Biochemist: What surface of the target does this nanobody cover?

Structural biologist: Mostly beta strands, with a few loop residues, on the curli assembly protein CsgC from Hymenobacter. All structures and binding changes here come from a computer model's assessment of predicted interfaces, not from measurements.

Biochemist: The target sequence is: MLQLILMFLAWQSPDAPAPCQARLELQQQGGMLTVTGHCRNLLPTAGRYRYELQTLREGSGGRSQNTQRGEFEVAPQQDVSLSQTRVNVTPQDRYQIRLRVLDLAGHTVAQDSASQPAAH

The starting nanobody, with both chains numbered sequentially, is: EVQLVESGGGVVQPGGSLRLSCAASGFILYTISDYWYRQAAGIERELIASIDRDGSKQYVKSVKGRFTISRDNSENTMYLQMNSLRAEDTGLYYCAKLVVIPDPDDENGFPARNYWGQGTLVTVSS

A model of the two together, with the target as the first chain:
């Protein structure tokens, strides 16, 4: 009896499987880091979401931050790219990148992140 | 500025066919996905067909085998071929594109943006 109650409560946890998967794609060529956000709809129905792609870079050349946002729809079980940001980086720069996918009520339903610590 | 214009809607008898077109204008760096939606009176808009950047297509069950999404080699025009039309296919048909465009305020930003056409009416009546 208690085990069934605990399993039921765990099943209703906010950590239940997400309706989509957020993924960052990073490609570096020379001094340019290209950051692309992705969302894969894990449901058999179309999804409608918002995204935020945040990029923070720090280094001897200064600090930069940008945020890109949008609304998008994604077909059942489709993988779509969301936005692309290009960042000038050196091996010594620190960067932090966060992709969030939000439902239309503003709740985060998926996210991914990537970072490089400073070389000093 | 990206703009989408549908055409090809009209009145057709059950069992008939129509071909809808969607022409895009404005600068697009590249297209992520193309979509067709329909909206019957009093109902929420429904995604019925999509085509990805790699050419993969999806359809909802109610149109699969009857409707075909396609795009021109130029990728400026996409189509919906509708065969074996039924009364329940009556509605307003919208094209949509998810595209990557340059951010005018950030030379390093390339946001994805959804664009919608105004819709074209399809009426299937006996």
């Amino acid at each position: 009896m208690l085990q069934l109650i605990l399993m039921f409560l765990a099943w209703q946890s906010p950590d239940a499987p997400a309706p989509c998967q957020a993924r960052l794609e990073l490609q570096q060529q020379g001094g340019m880091l290209t950051v692309t956000g992705h969302c894969r709809n894990l449901l058999p129905t179309a999804g409608r979401y918002r995204y935020e792609l945040q990029t923070l870079r720090e280094g001897s050349g200064g600090r930069s931050q940008n945020t890109q946002r949008g609304e998008f729809e994604v077909a059942p079980q489709q993988d779509v790219s969301l936005s692309q940001t290009r960042v000038n980086v050196t091996p010594q720069d620190r960067y932090q990148i966060r992709l969030r996918v939000l439902d239309l009520a503003g709740h985060t339903v998926a996210q991914d992140s990537a970072s490089q610590p400073a070389a000093h | 500025e990206v703009q989408l214009v549908e055409s090809g809607g009209g009145v057709v008898q059950p069992g008939g066919s129509l071909r809808l077109s969607c022409a895009a204008s404005g600068f697009i760096l590249y297209t992520i996905s193309d979509y067709w939606y329909r909206q019957a009176a009093g109902i929420e808009r429904e995604l019925i067909a999509s085509i990805d950047r790699d050419g993969s297509k999806q359809y909802v069950k109610s149109v699969k085998g009857r409707f075909t999404i396609s795009r021109d080699n130029s990728e400026n025009t996409m189509y919906l071929q509708m065969n074996s039309l039924r009364a329940e296919d009556t509605g307003l048909y919208y094209c949509a594109k998810l595209v990557v465009i340059p951010d005018p305020d950030d030379e390093n930003g390339f946001p994805a943006r959804n664009y919608w056409g105004q819709g074209t009416l399809v009426t299937v009546s006996s």

Each round mutates the best binder so far, the parent sequence. How does the Q58Y, N108S variant compare with it?

Structural biologist: In CDR2, Gln58 hydrogen-bonds to target Pro76's backbone. In CDR3, Asn108 lies against target Arg86, pairing backbone to backbone. The variant is predicted to bind far more weakly. It has no reliable pose, so contacts cannot explain why.

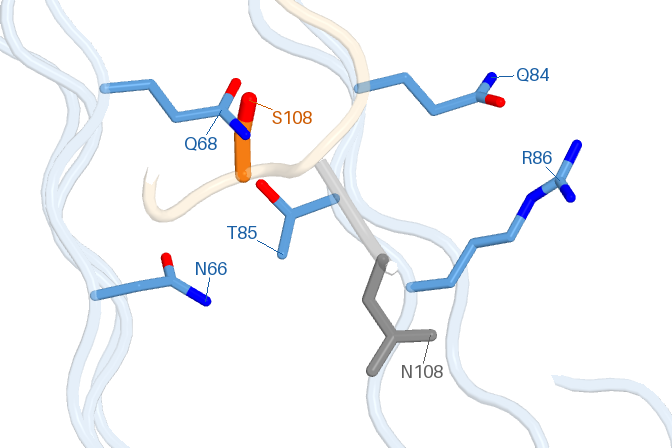
N108S, overlaid on the parent's pose near target Thr85 and Arg86, with the old side chain gray, the new orange and target residues blue. These views use one predicted model apiece and draw its polar contacts as dashes; the description keeps to bonds found in a majority of the models.

Biochemist: Do N108R and N114D strengthen the binder's hold?

Structural biologist: Asn108 has that backbone pairing, while Asn114 only grazes target Glu71, Phe72 and Glu73. No, predicted binding gets much weaker, with no dependable pose to show which mutation matters.

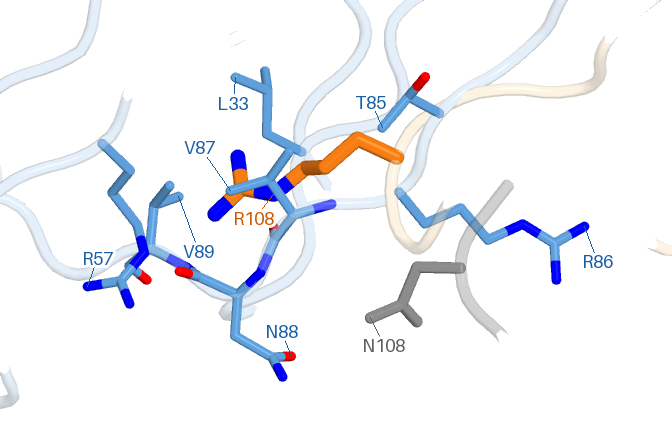
N108R, overlaid on the parent's pose near target Arg57, Arg86 and Asn88.

Biochemist: Do D106N and A112P strengthen or weaken the complex?

Structural biologist: In CDR3, Asp106 brushes target Asn66 and Gln68. Ala112 rests on target Leu82, and its backbone hydrogen-bonds to Leu82's backbone and target Tyr51. The pair greatly weakens the modelled complex, leaving the pose uncertain. Proline lacks an amide hydrogen, so it may disrupt that backbone bonding.

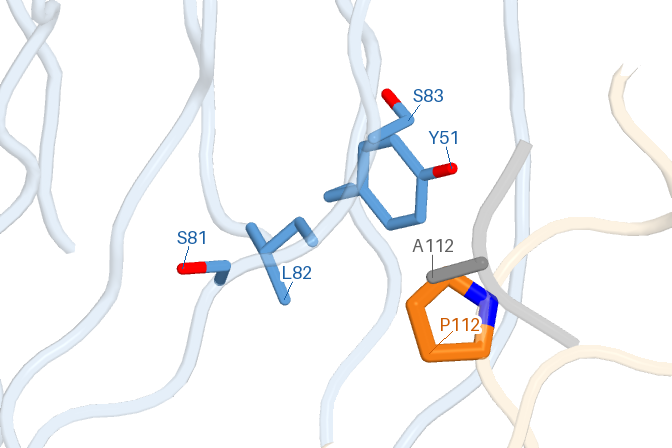
A112P beside target Tyr51 and Leu82.

Biochemist: Are D106E and G109P likely to strengthen binding?

Structural biologist: Asp106 makes little contact, and Gly109 just skims target Gln68 and Gln84. No, binding is expected to weaken sharply. No clear pose emerges, though proline might strain CDR3 between its backbone bonds to the target.

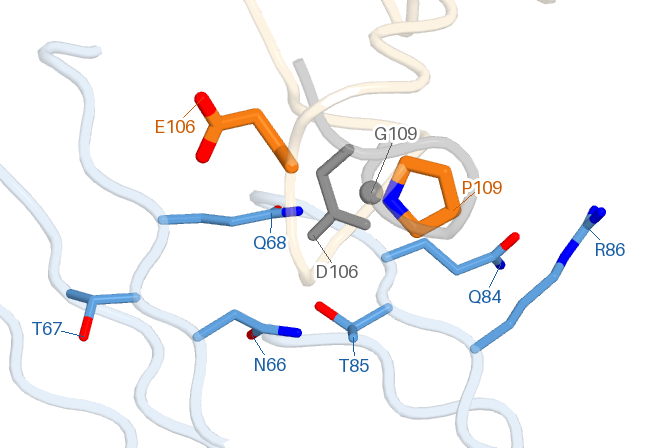
D106E and G109P, overlaid on the parent's pose near target Asn66, Gln68 and Gln84.

Biochemist: How does the I32M, Y35L variant bind?

Structural biologist: In CDR1, Ile32 sits against target Val80, and Tyr35 hydrogen-bonds to target Glu73's backbone. Computed binding is far weaker than the parent's, without a trustworthy pose. Leucine has no hydroxyl for that bond, but methionine could also contribute.

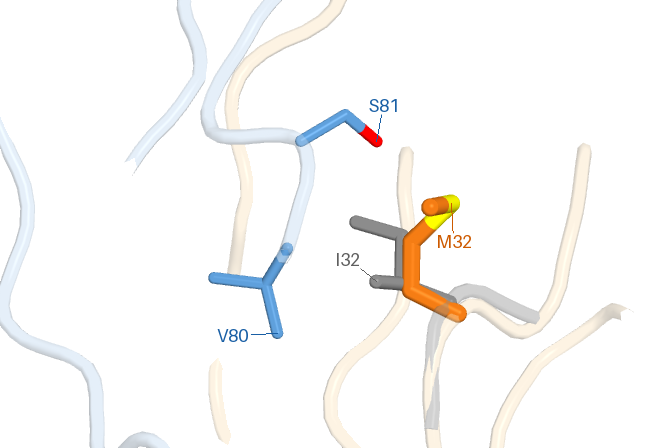
I32M, overlaid on the parent's pose near target Val80 and Ser81.

Biochemist: Do Q58F and V100L tighten the hold?

Structural biologist: Gln58 bonds to target Pro76, while Val100 in CDR3 has no lasting contact. Yes, predicted binding strengthens, and both mutations enter the parent sequence. Phe58 lies against target Ala75 and Pro76, Leu100 reaches target Ser83, and binder Ile32 now also meets target Ser81. The ring probably suits that nonpolar loop patch, though leucine's extra reach may matter too. The similar Tyr58 fared badly, but came with N108S.

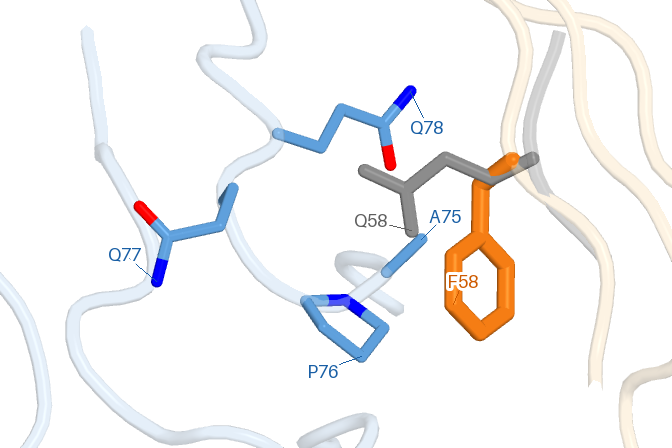
Q58F beside target Ala75 and Pro76.

Biochemist: Do G109N and A112P strengthen or weaken this complex?

Structural biologist: Gly109 lightly touches target Gln68, Gln84 and Thr85, while Ala112 nestles against and bonds to target Tyr51 and Leu82. They weaken it greatly in the prediction, and the pose is unresolved. Pro112 recurs from round three, making it the likelier cause.

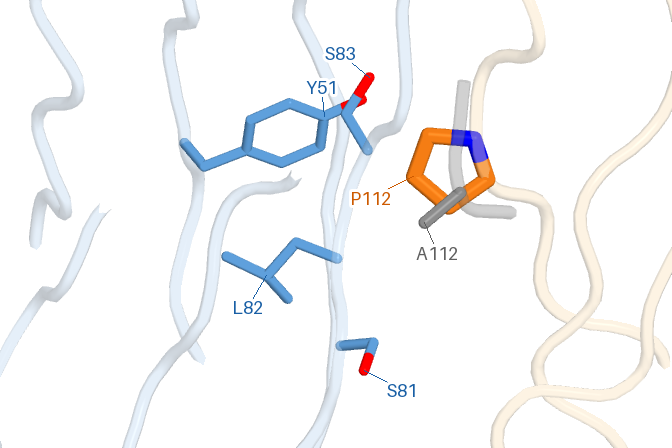
A112P near target Tyr51, Leu82 and Ser83.

Biochemist: Are L98Q and N108D likely to help?

Structural biologist: Leu98 in CDR3 contacts target Phe72 and Val80, and Asn108's backbone bonds to target Thr85 and Arg86. No, expected binding is much weaker, with no convincing pose. Either lost hydrophobic packing or a disturbed backbone pairing could be responsible.

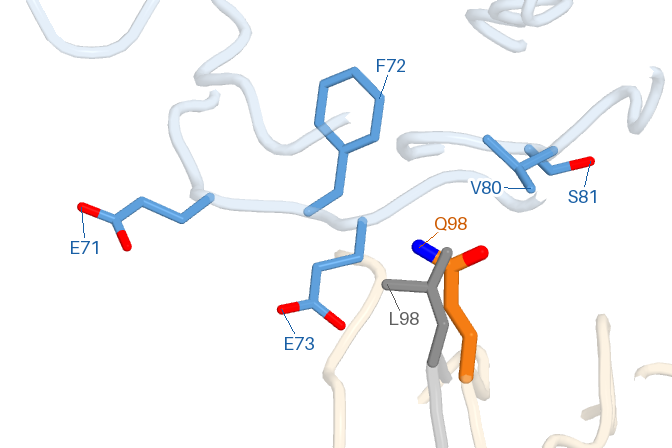
L98Q near target Phe72, Glu73 and Val80.

Biochemist: How does I32T with L98Q compare with the parent sequence?

Structural biologist: Ile32 touches target Val80 and Ser81, and Leu98 covers target Phe72 and Val80. Predicted binding is about the same, so the parent stays. Gln98 trades its packing for a hydrogen bond to target Glu73's backbone. Thr32 bonds to target Ser81's backbone, and binder Tyr30 also engages that serine. Glutamine is therefore tolerable here: either threonine offsets its cost, or N108D drove the previous loss.

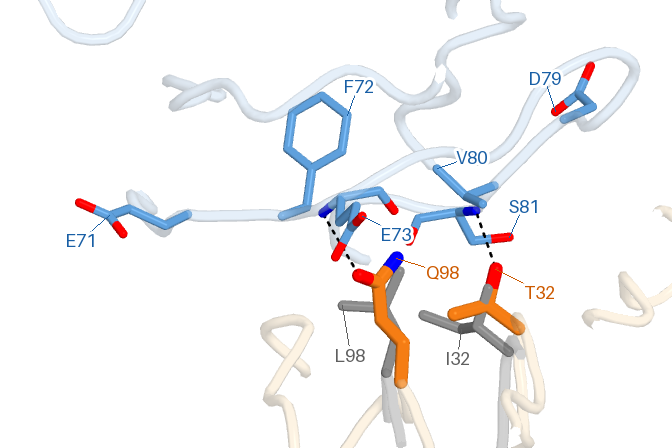
L98Q and I32T near target Phe72, Glu73, Val80 and Ser81.

Biochemist: Do R53H and A112L strengthen the hold?

Structural biologist: Arg53 in CDR2 has no persistent contact, while Ala112 fits against target Tyr51 and Leu82. No, modelled binding falls steeply, and the binder cannot be placed reliably. Leucine may be too bulky where the backbones come so close.

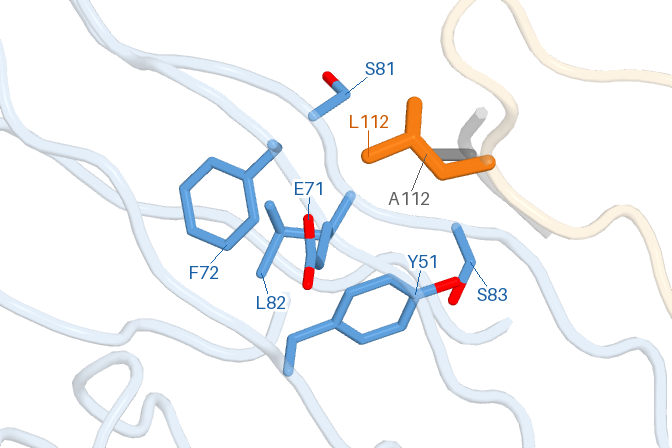
A112L among target Tyr51, Phe72 and Leu82.

Biochemist: Do L98R and D106G strengthen or weaken the complex?

Structural biologist: Leu98 sits on target Phe72 and Val80, and in this parent Asp106 hydrogen-bonds to target Asn66. They are predicted to weaken it severely. With no settled pose, I can only suspect the charge placed at a hydrophobic patch, or a loop loosened by glycine.

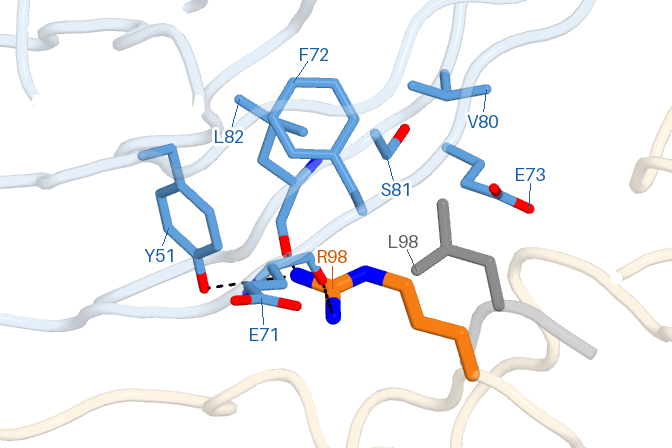
L98R near target Phe72, Glu73 and Val80.

Biochemist: Are I32T and G109N likely to strengthen binding?

Structural biologist: Ile32 leans on target Val80 and Ser81, while Gly109 hardly reaches target Gln68, Gln84 and Thr85. Yes, the predicted gain is large, and both join the parent sequence. Thr32 hydrogen-bonds to target Ser81's backbone and side chain, with binder Tyr30 bonding there too. Asn109 lies against target Gln68 and bonds to target Thr85. These polar contacts probably outweigh losses such as binder Asp106's bond to target Asn66, though neither mutation earns the credit alone.

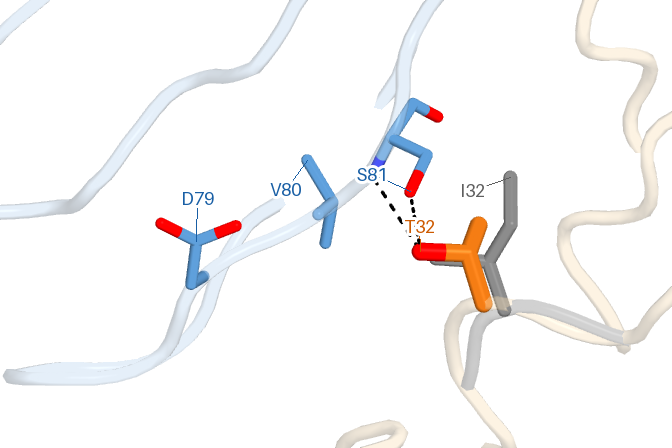
I32T beside target Asp79, Val80 and Ser81.

Biochemist: How does the N109G, F110Y variant compare?

Structural biologist: Asn109 has those new contacts. Phe110 rests on target Gln84 and Arg86 and pairs backbones with Gln84. The variant is predicted to bind more weakly, so the parent stays. Gly109 returns to glancing contact, and Tyr110 keeps Gln84 but loses Arg86. Binder Thr32 also loses its bond to target Ser81's side chain. That is consistent with asparagine helping, although tyrosine could share the blame.

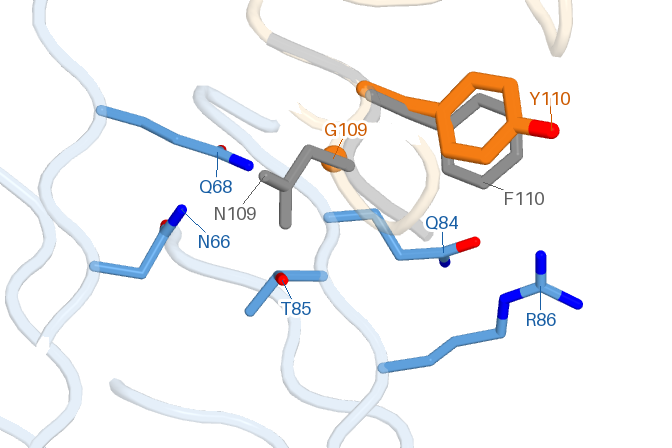
F110Y and N109G near target Gln68, Gln84, Thr85 and Arg86.

Biochemist: Do L29E and F110E improve the grip?

Structural biologist: Leu29 in CDR1 merely brushes target Gln84 and Arg86, where Phe110 packs. No, computed binding is far weaker, with no credible pose. Perhaps the ring's packing matters more than a negative charge near that arginine.

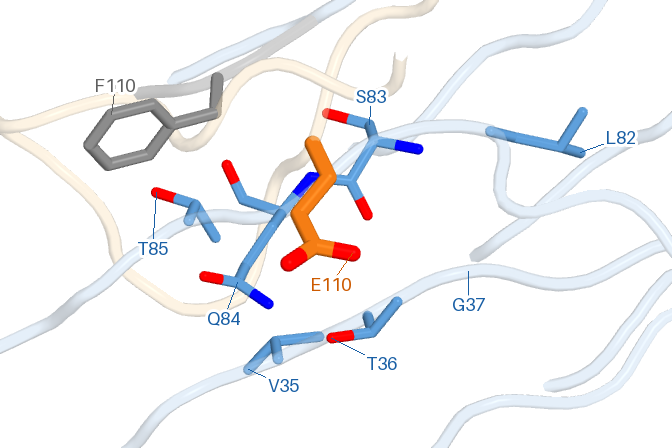
F110E, overlaid on the parent's pose near target Thr36 and Gln84.

Biochemist: Do L98F and A112F strengthen or weaken the complex?

Structural biologist: Leu98 still meets target Phe72 and Val80, and Ala112 bonds to target Tyr51 and Leu82. They greatly weaken the predicted complex. The pose shifts, with Phe98 against target Glu73 and Phe112 against target Tyr51, Phe72, Val80 and Leu82. Alanine's backbone bonds disappear, as do binder Arg113's bonds to target Tyr51 and Arg69. The added bulk probably pushes CDR3 out of place.

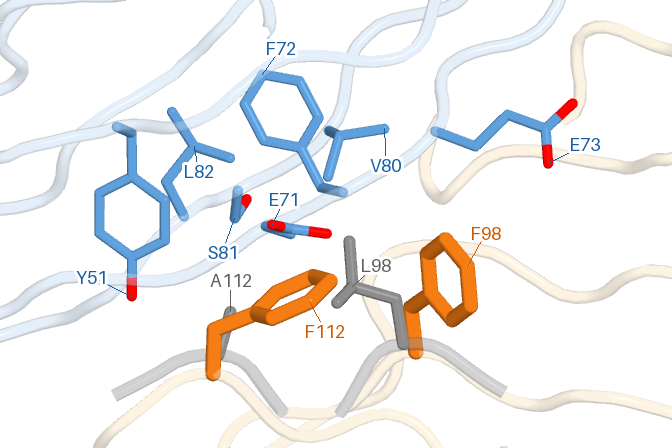
A112F and L98F among target Tyr51, Phe72, Glu73, Val80 and Leu82.

Biochemist: Which design is best overall?

Structural biologist: The one from round twelve, carrying I32T, Q58F, V100L and G109N, is predicted to bind far better than the start: EVQLVESGGGVVQPGGSLRLSCAASGFILYTTSDYWYRQAAGIERELIASIDRDGSKFYVKSVKGRFTISRDNSENTMYLQMNSLRAEDTGLYYCAKLVLIPDPDDENNFPARNYWGQGTLVTVSS

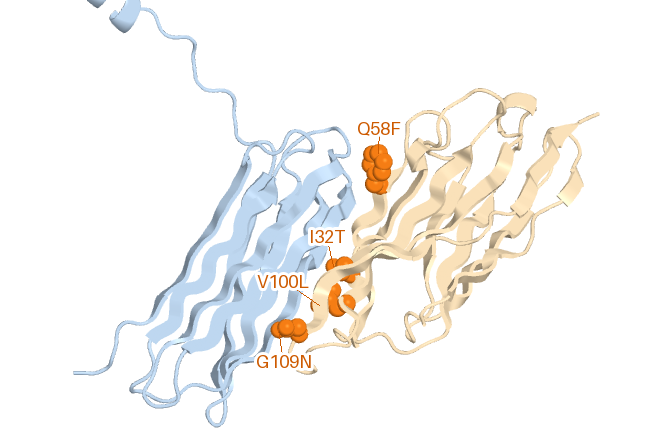
The final complex, target pale blue and binder pale orange, with side chains that differ from the start as orange spheres.

Biochemist: What does this target want from a binder?

Structural biologist: The predictions favor a CDR3 whose backbone pairs with a target strand, through binder Asn108, Phe110 and Ala112 opposite target Arg86, Gln84 and Leu82. They favor nonpolar side chains on nonpolar patches: binder Phe58 on target Ala75 and Pro76, and binder Leu98 on target Phe72 and Val80, although glutamine is tolerated at 98 alongside Thr32.

Elsewhere they favor neutral hydrogen-bonding groups: binder Thr32 and Tyr30 at target Ser81, where binder Leu100 ends up packing, binder Asn109 at target Thr85, and binder Tyr35 and Tyr37 at target Glu73.

In the binder, they argue against proline or bulk at 112, proline at 109, charge at 98 or 110, and replacing Asn108. Every mutation comes paired with another, so each single-position preference remains an inference.